The binder covers a surface where a helix of the target lies beside several strands. Valines and an isoleucine form a nonpolar patch there, with basic residues to one side and a cluster of acidic residues to another. The target is a peptidase from Neisseriaceae, possibly a single domain of it, and the binder is a nanobody. Every structure and binding effect described here is predicted by computation, not measured.

Target sequence: MTLRALSLLAVSAALVSGSLTAAAAPHKHSRAISQAQAVKIAKKRVGGGRVTDIDHSDGRWEIEIRRGCTEYDVDVSSQSGRVIKVDTDNHCDD

Starting nanobody: DVQLQESGGGSVQAGGSLTLSCTASGLNSGIANVGWYRQAPGKERELIATITYEGTTKYKDSVQGRFIITRDNTGDNTKSTVTLQMNRLKPEDTAVYYCNTYNKKRDVETWGQGTRVTVSS

In silico complex, binder last:
């Protein structure tokens, strides 16, 4: 009789989803992404490198990473850890 | 926006050890590279140790081998800590010690308030 338990769970999830808790609303106490977590995410996105600058503003971490003669600026959301933007600056001919 | 606070200063006898800490705080903390400076009475502030985010260190010759800078990047911004272990202290190490960081994107230097170290013979 496991089908009733699955239905109850689905109904409970639907009620929660239908009420407001399923919204992507910011949690007032939700844990923000730390500097260390943002750096890890940024390094994974660009394939490693050395962190050369870190800034935090407007709900995002801005992490500058150097890989050889290439610089990356990686924006990581403070709330979700999602990569918002990657800017690349190639200095190989400098 | 970012604030630095040094702690761990005090008085010790020559040959003793002290551990200084530099703690970052503030909603917009972004700390990549950190330096330790000191200023002895009547002297100019001097850079004595640096550490990059990656953990690469450099030391002024006068402290090389006696001072060890380390950092812990695993904490959150309110507990991001850079440590200066000072061993075999000499009277000439007497100074106010400051930590500092430079934010390249904003072109802004941030200093702590300083912590006093007194080494008596």
């Amino acid at each position: 009789m496991t089908l009733r338990a699955l239905s109850l769970l689905a109904v409970s999830a639907a009620l929660v989803s239908g009420s407001l808790t399923a919204a992507a609303a910011p949690h007032k106490h939700s844990r923000a992404i730390s500097q260390a977590q943002a750096v890890k995410i940024a390094k994974k996105r660009v394939g490693g490198g050395r962190v050369t600058d870190i800034d935090h503003s407007d709900g995002r971490w801005e992490i500058e990473i150097r890989r050889g003669c290439t610089e990356y600026d990686v924006d990581v959301s403070s709330q979700s850890g999602r990569v918002i933007k990657v800017d690349t600056d190639n200095h190989c001919d400098d | 926006d970012v604030q630095l606070q040094e702690s761990g200063g005090g008085s010790v006898q020559a040959g003793g050890s002290l551990t200084l800490s530099c703690t970052a705080s503030g909603l917009n903390s972004g700390i990549a590279n950190v330096g330790w400076y000191r200023q002895a009475p009547g002297k100019e502030r001097e850079l004595i140790a640096t550490i990059t985010y990656e953990g690469t260190t450099k030391y002024k010759d006068s402290v090389q081998g006696r001072f060890i800078i380390t950092r812990d990047n695993t904490g959150d911004n309110t507990k991001s800590t850079v440590t200066l272990q000072m061993n075999r202290l000499k009277p000439e190490d007497t100074a106010v010690y400051y930590c500092n960081t430079y934010n390249k994107k904003r072109d802004v230097e941030t200093w702590g308030q300083g912590t006093r170290v007194t080494v008596s013979s």

Residues are numbered sequentially along each chain, not by an antibody convention. All three binding loops reach the target: CDR1 near target Q35, I54 and H56, CDR2 over the nonpolar patch, and CDR3 along the acidic cluster. Each variant is made from, and compared with, the best design so far, called the parent. All edits are in the binder.

N103V changes a CDR3 asparagine that hydrogen-bonds to target D55 and the backbone of target I54. Computed binding goes up, and the variant becomes the parent. The valine rests against D55, and binder N28 now packs against target H56, although binder K104, K105 and R106 give up some contacts. Compact nonpolar packing may serve this site better than hydrogen bonds that must compete with water.

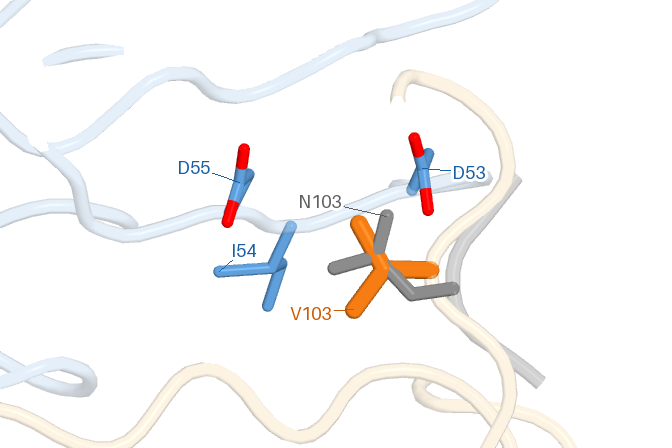
N103V beside target D53, I54 and D55, with the old side chain in gray, the new one in orange and target residues in blue. Here and below, any dashes link polar atoms that lie close in one sampled model; a bond that most other predictions lack is treated as absent in the text.

V103Q puts a longer, polar side chain in place of the valine lying against target D55. The modelled interaction gets much weaker. Glutamine forms a hydrogen bond to D55, but this apparently does not repay the cost of confining a flexible amide where the valine fits.

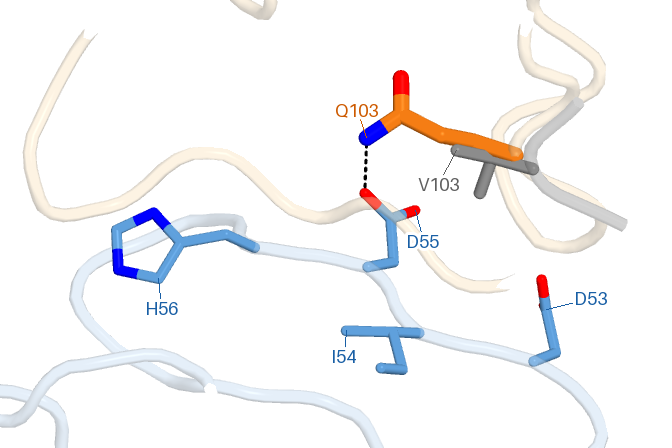
V103Q with target D53, I54, D55 and H56.

N33I replaces a CDR1 asparagine that only grazes target T52. The edit is predicted to be tolerated, with no clear gain, and is not kept. The binder shifts and the isoleucine meets target L3, a contact that seems to bring no net benefit.

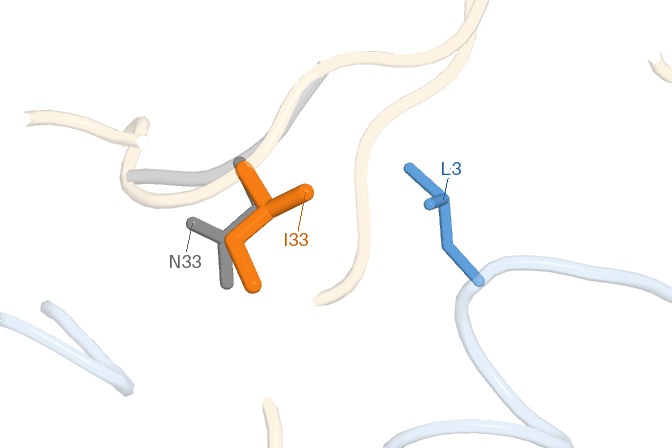
N33I near target L3, with the old binder laid onto the new pose.

N28D and V103Q are made together. Binder N28 packs against target H56 and hydrogen-bonds to it through the backbone, while V103 leans on target D55. The variant is far inferior by the score. D28 keeps the H56 contacts, Q103 both packs against and hydrogen-bonds to D55, and binder K105 gains a salt bridge to target D73. V103Q alone causes a large loss and could account for this one, leaving the effect of N28D unresolved.

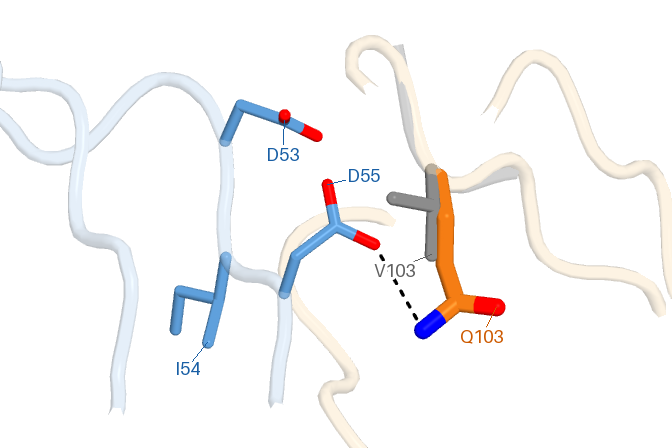
The V103Q edit of this pair, with target D53, I54 and D55.

K105G removes a CDR3 side chain that lies against target E62 and forms a salt bridge with it, at a position whose backbone bonds to target D53. Computed binding falls sharply, and the binder can no longer be placed reliably. Glycine probably costs both the charge pairing and some of the stiffness that holds the loop against the strand.

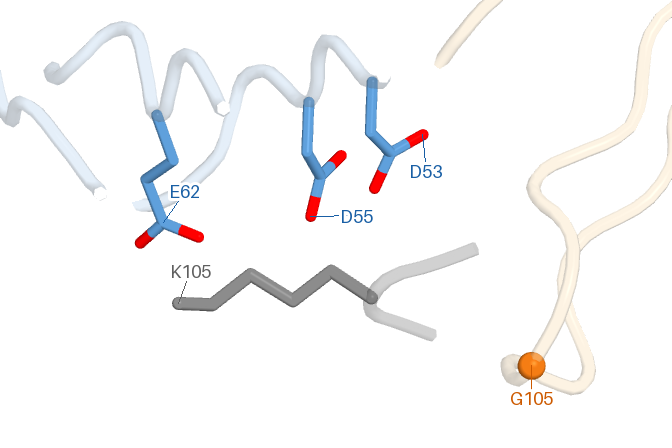
K105G laid onto the parent's pose, with target D53, D55 and E62.

K104R exchanges one positive residue for another. The lysine forms a salt bridge with target E64 and meets target D53 through packing and a backbone hydrogen bond. The variant is predicted to bind worse. Arginine keeps the backbone bond and pairs with both E64 and target E71, but the packing against D53 disappears, as does that of binder K105 against target E62. Close fit may matter more here than an added salt bridge.

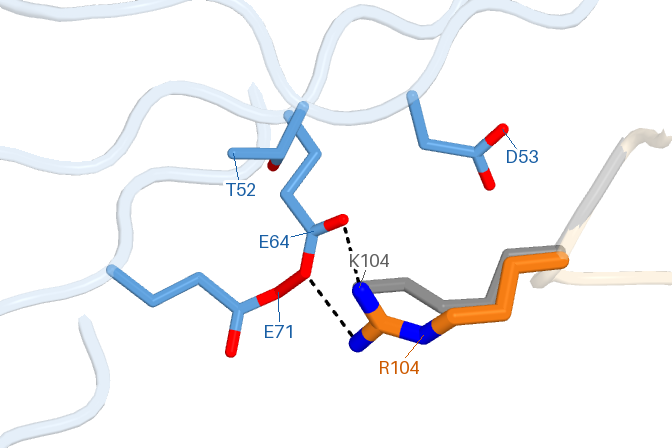
K104R among target T52, D53, E64 and E71.

N28D is combined with E54R. Binder N28 contacts target H56, while E54 in CDR2 pairs with target K43, lies against R50 and hydrogen-bonds to the backbone of V51. The pair is predicted to be severely damaging, and no dependable pose emerges. Placing a positive charge beside target K43 and R50 is a plausible cause, though the edits are not separated.

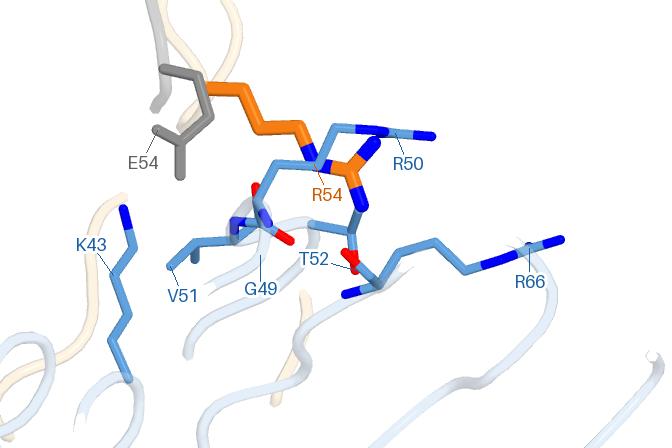
E54R overlaid on the parent's pose, with target K43, G49, R50, V51, T52 and R66.

S29A removes the hydroxyl from a CDR1 serine in marginal contact with target Q35 and W61. The modelled interaction becomes far weaker, and the binder's position is uncertain. Such light contacts do not explain a loss of this size.

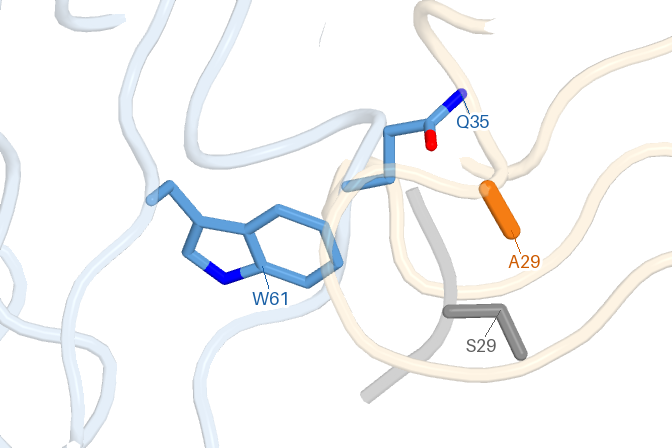
S29A in the parent's pose, near target Q35 and W61.

I31Y and R106Y bring tyrosines into CDR1 and CDR3. Binder I31 bonds through its backbone to target Q35, and R106 lies against target D55 in a salt bridge. Computed binding drops steeply, with no trustworthy arrangement of the complex. Lost charge pairing, crowding by the rings, or both could be responsible.

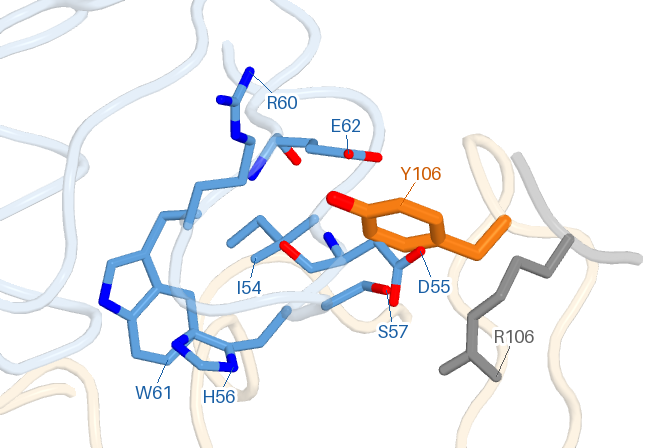
R106Y laid onto the parent's pose, with target I54, D55, H56, S57, R60, W61 and E62.

Y53D substitutes an acid for the CDR2 tyrosine that covers target V39, V51 and I54. This variant is predicted to bind much worse and has no well-defined pose. Aspartate is probably too short to cover the nonpolar patch, and its charge would be costly to bury there.

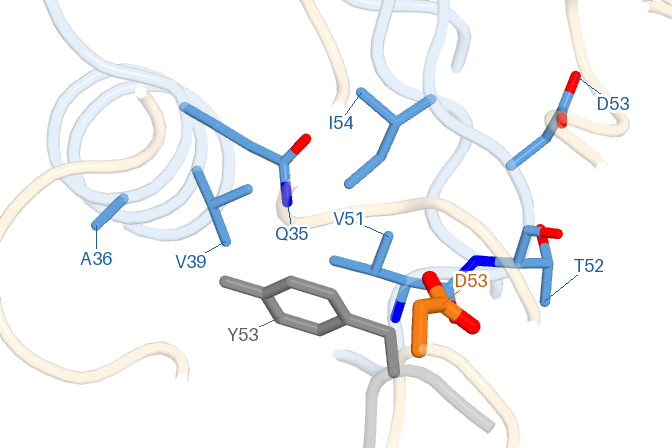
Y53D overlaid on the parent's pose, with target residues including V39, V51 and I54.

V103F and K104Y place aromatic rings side by side in CDR3, where the valine contacts target D55 and the lysine engages target D53 and E64. By the score, the result is far inferior to the parent, and its contacts cannot be assigned with confidence. Phenylalanine may be too bulky, and tyrosine cannot supply the salt bridge, but neither edit is tested alone.

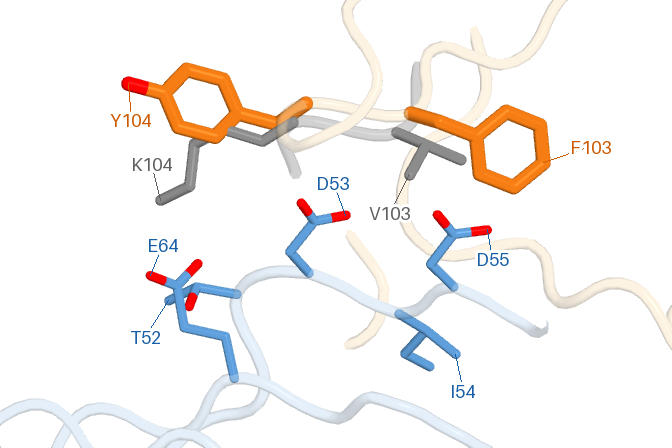
V103F and K104Y with target T52, D53, I54, D55 and E64.

S29I and I31L alter CDR1 at the serine that brushes target Q35 and W61 and at the isoleucine whose backbone bonds to Q35. Together they are predicted to be highly damaging, leaving the binder without a reliable placement. A change in loop shape is possible, but the parent's contacts point to no specific cause.

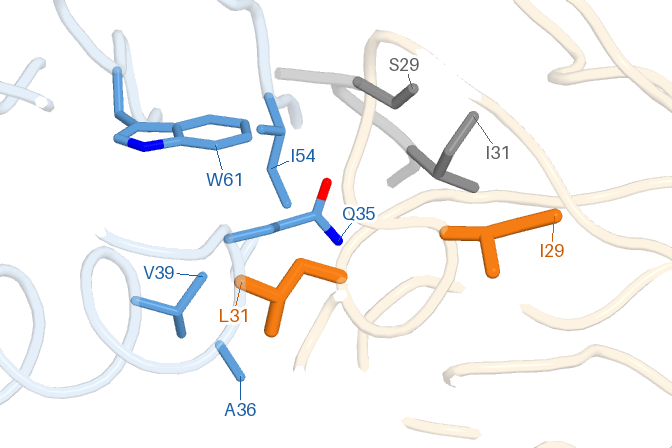
S29I and I31L in the parent's pose, with target Q35, A36, V39, I54 and W61.

Y53R puts a long, positive side chain where the tyrosine ring meets target V39, V51 and I54. Computed binding goes down by a wide margin, and no convincing pose is found. Since aspartate also fares badly, the likely problem is the loss of the tyrosine's fit on a nonpolar surface, whichever charge replaces it.

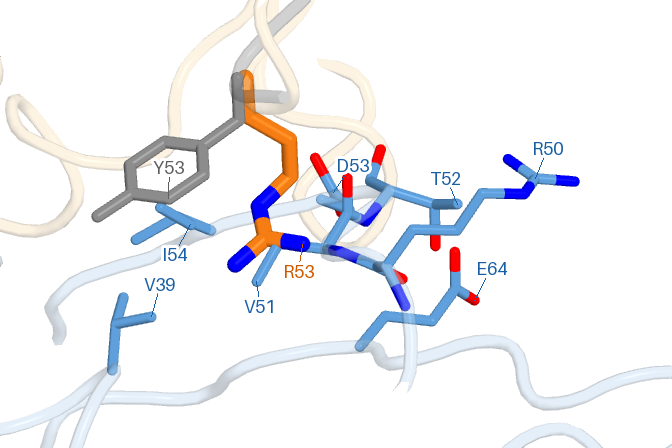
Y53R laid onto the parent's pose, with target residues including V39, R50, V51 and I54.

G30S is paired with R106E. Binder G30 lightly touches target Q35, I54, H56 and W61, and R106 forms a salt bridge with target D55. The modelled interaction weakens greatly, and the complex has no settled geometry. Glutamate would be expected to repel the acidic cluster, and serine may crowd the space around the glycine, so either could contribute.

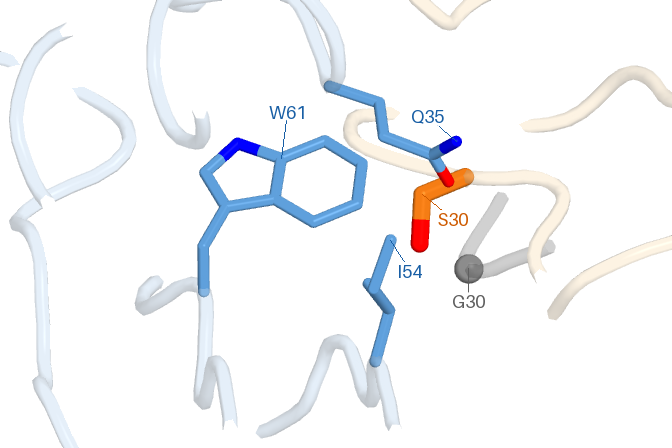
G30S overlaid on the parent's pose, with target Q35, I54 and W61.

S29Y introduces a large ring at the serine that skims target Q35 and W61. Computed binding is essentially unchanged, and the parent is retained. The tyrosine makes only glancing contact with target H56. The position evidently has room for bulk, so size alone cannot explain the loss seen with alanine.

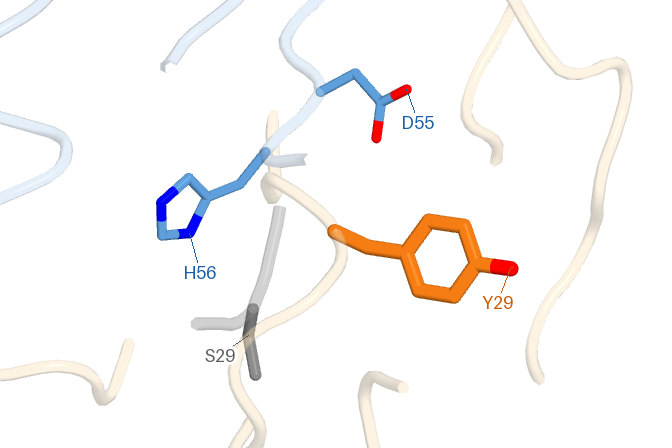
S29Y near target D55 and H56, with the old binder laid onto the new pose.

S29R and I31V change the same serine, near target Q35 and W61, and shorten the isoleucine whose backbone bonds to Q35. The variant is predicted to bind better and becomes the parent, with V103 carried along. The pose shifts, R29 forms a salt bridge with target D55, and V31 keeps the backbone bond. Binder N28 trades packing for a hydrogen bond with target H56, the backbone of binder G30 bonds to D55, and framework residue K79 meets Q35. Binder K105 and R106 lose their packing against target E62 and D55, respectively. An added positive charge beside the acidic cluster is a reasonable explanation, but the gain belongs to the pair of edits.

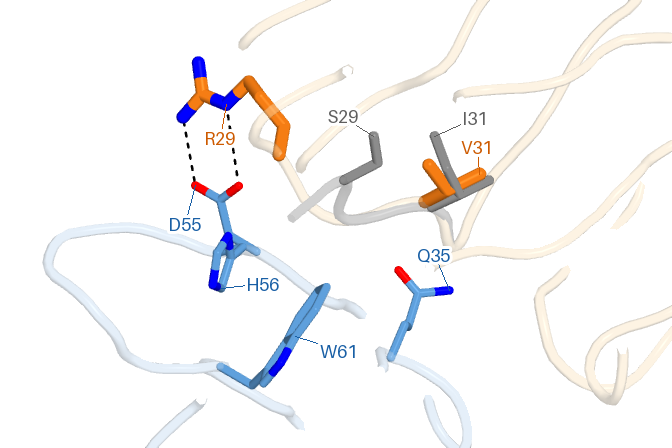
S29R and I31V with target Q35, D55, H56 and W61.

Y53P, made in this new parent, replaces the tyrosine resting on target V39, V51 and I54 with proline. The edit is predicted to be very damaging, and the binder's placement becomes uncertain. Proline lacks the reach of the aromatic ring and may also distort the CDR2 backbone.

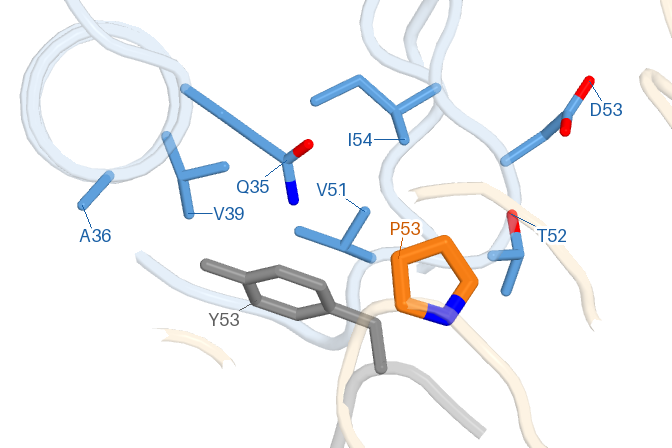
Y53P with target Q35, A36, V39 and V51 through I54.

Y53F and Y102I remove the hydroxyl from the tyrosine on the nonpolar patch and replace a CDR3 tyrosine that only just reaches target D53. The variant is far inferior by the score and yields no reliable pose. Phenylalanine preserves the ring, so the loss may reflect a role for the Y53 hydroxyl or for Y102 in supporting its loop. The contacts do not distinguish these possibilities.

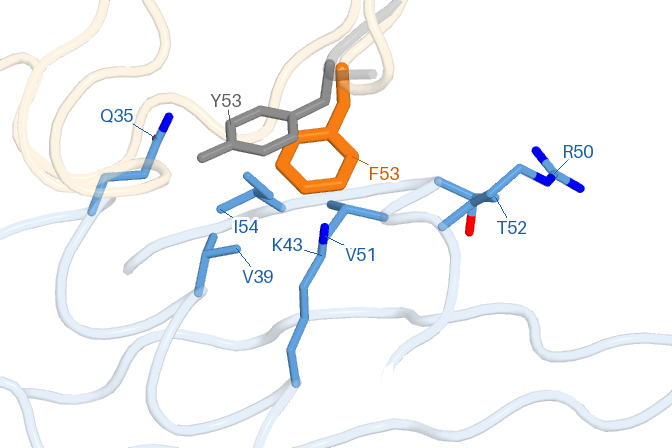
Y53F in the parent's pose, with target residues including V39, K43, V51 and I54.

Y53I is combined with R106N. Binder Y53 covers target V39, V51 and I54, and in this parent R106 pairs with target E62. Computed binding is much lower, with no dependable model of the interface. Isoleucine is nonpolar but may not match the broad face of a ring, and asparagine gives up the salt bridge. The share of each edit is unknown.

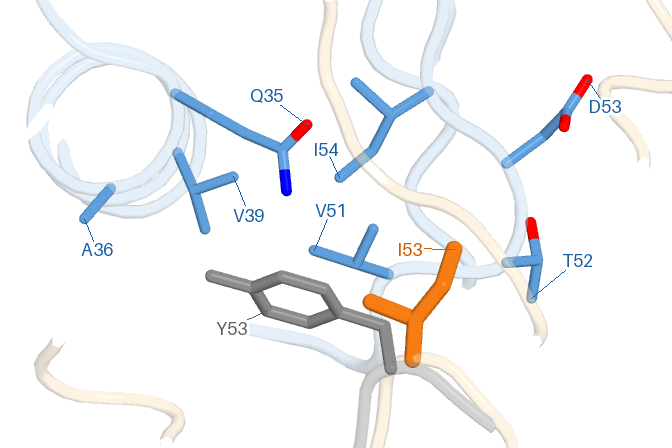
Y53I laid onto the parent's pose, with target Q35, A36, V39 and V51 through I54.

The best design overall carries S29R, I31V and N103V. It is predicted to bind far better than the starting nanobody, and its interface is modelled with confidence.

Final sequence: DVQLQESGGGSVQAGGSLTLSCTASGLNRGVANVGWYRQAPGKERELIATITYEGTTKYKDSVQGRFIITRDNTGDNTKSTVTLQMNRLKPEDTAVYYCNTYVKKRDVETWGQGTRVTVSS

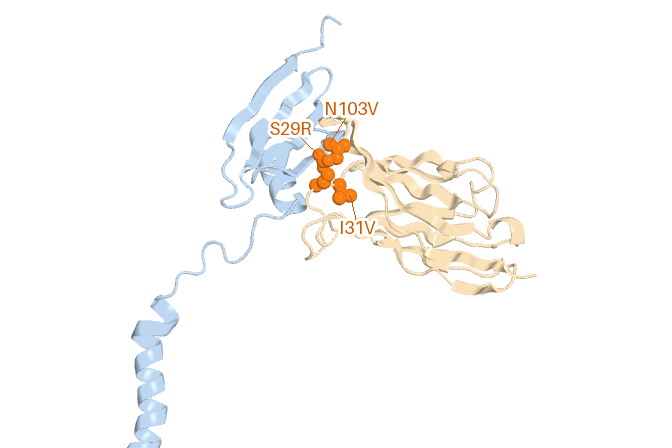
The whole final complex, with the target in pale blue, the binder in pale orange and the side chains that differ from the start as orange spheres.

The predictions favor a binder that covers this target's nonpolar patch and matches the charges around it. In CDR2, that means tyrosine at position 53 over target V39, V51 and I54, and probably an acid at 54 facing target K43. In CDR3, they favor a compact nonpolar residue at 103 against target D55, followed by positive side chains: lysine in preference to arginine at 104 for target E64, and lysine at 105 and arginine at 106 for target E62. In CDR1, they favor arginine at 29, reaching target D55, together with valine at 31. Backbone hydrogen bonds from binder positions 30, 31, 104 and 105 to target D55, Q35 and D53 complete the core of the modelled interface.

The predictions argue against a charged residue or proline at 53, glutamine at 103, glycine at 105 and alanine at 29. Reversing the charge at 54, removing it at 106, enlarging G30 and adding rings at 31, 103 or 104 also look unfavorable, although that evidence comes only from combined edits. On this surface, an extra hydrogen bond or salt bridge is not enough to raise computed binding, and the favored side chains suit their sites in shape as well as charge.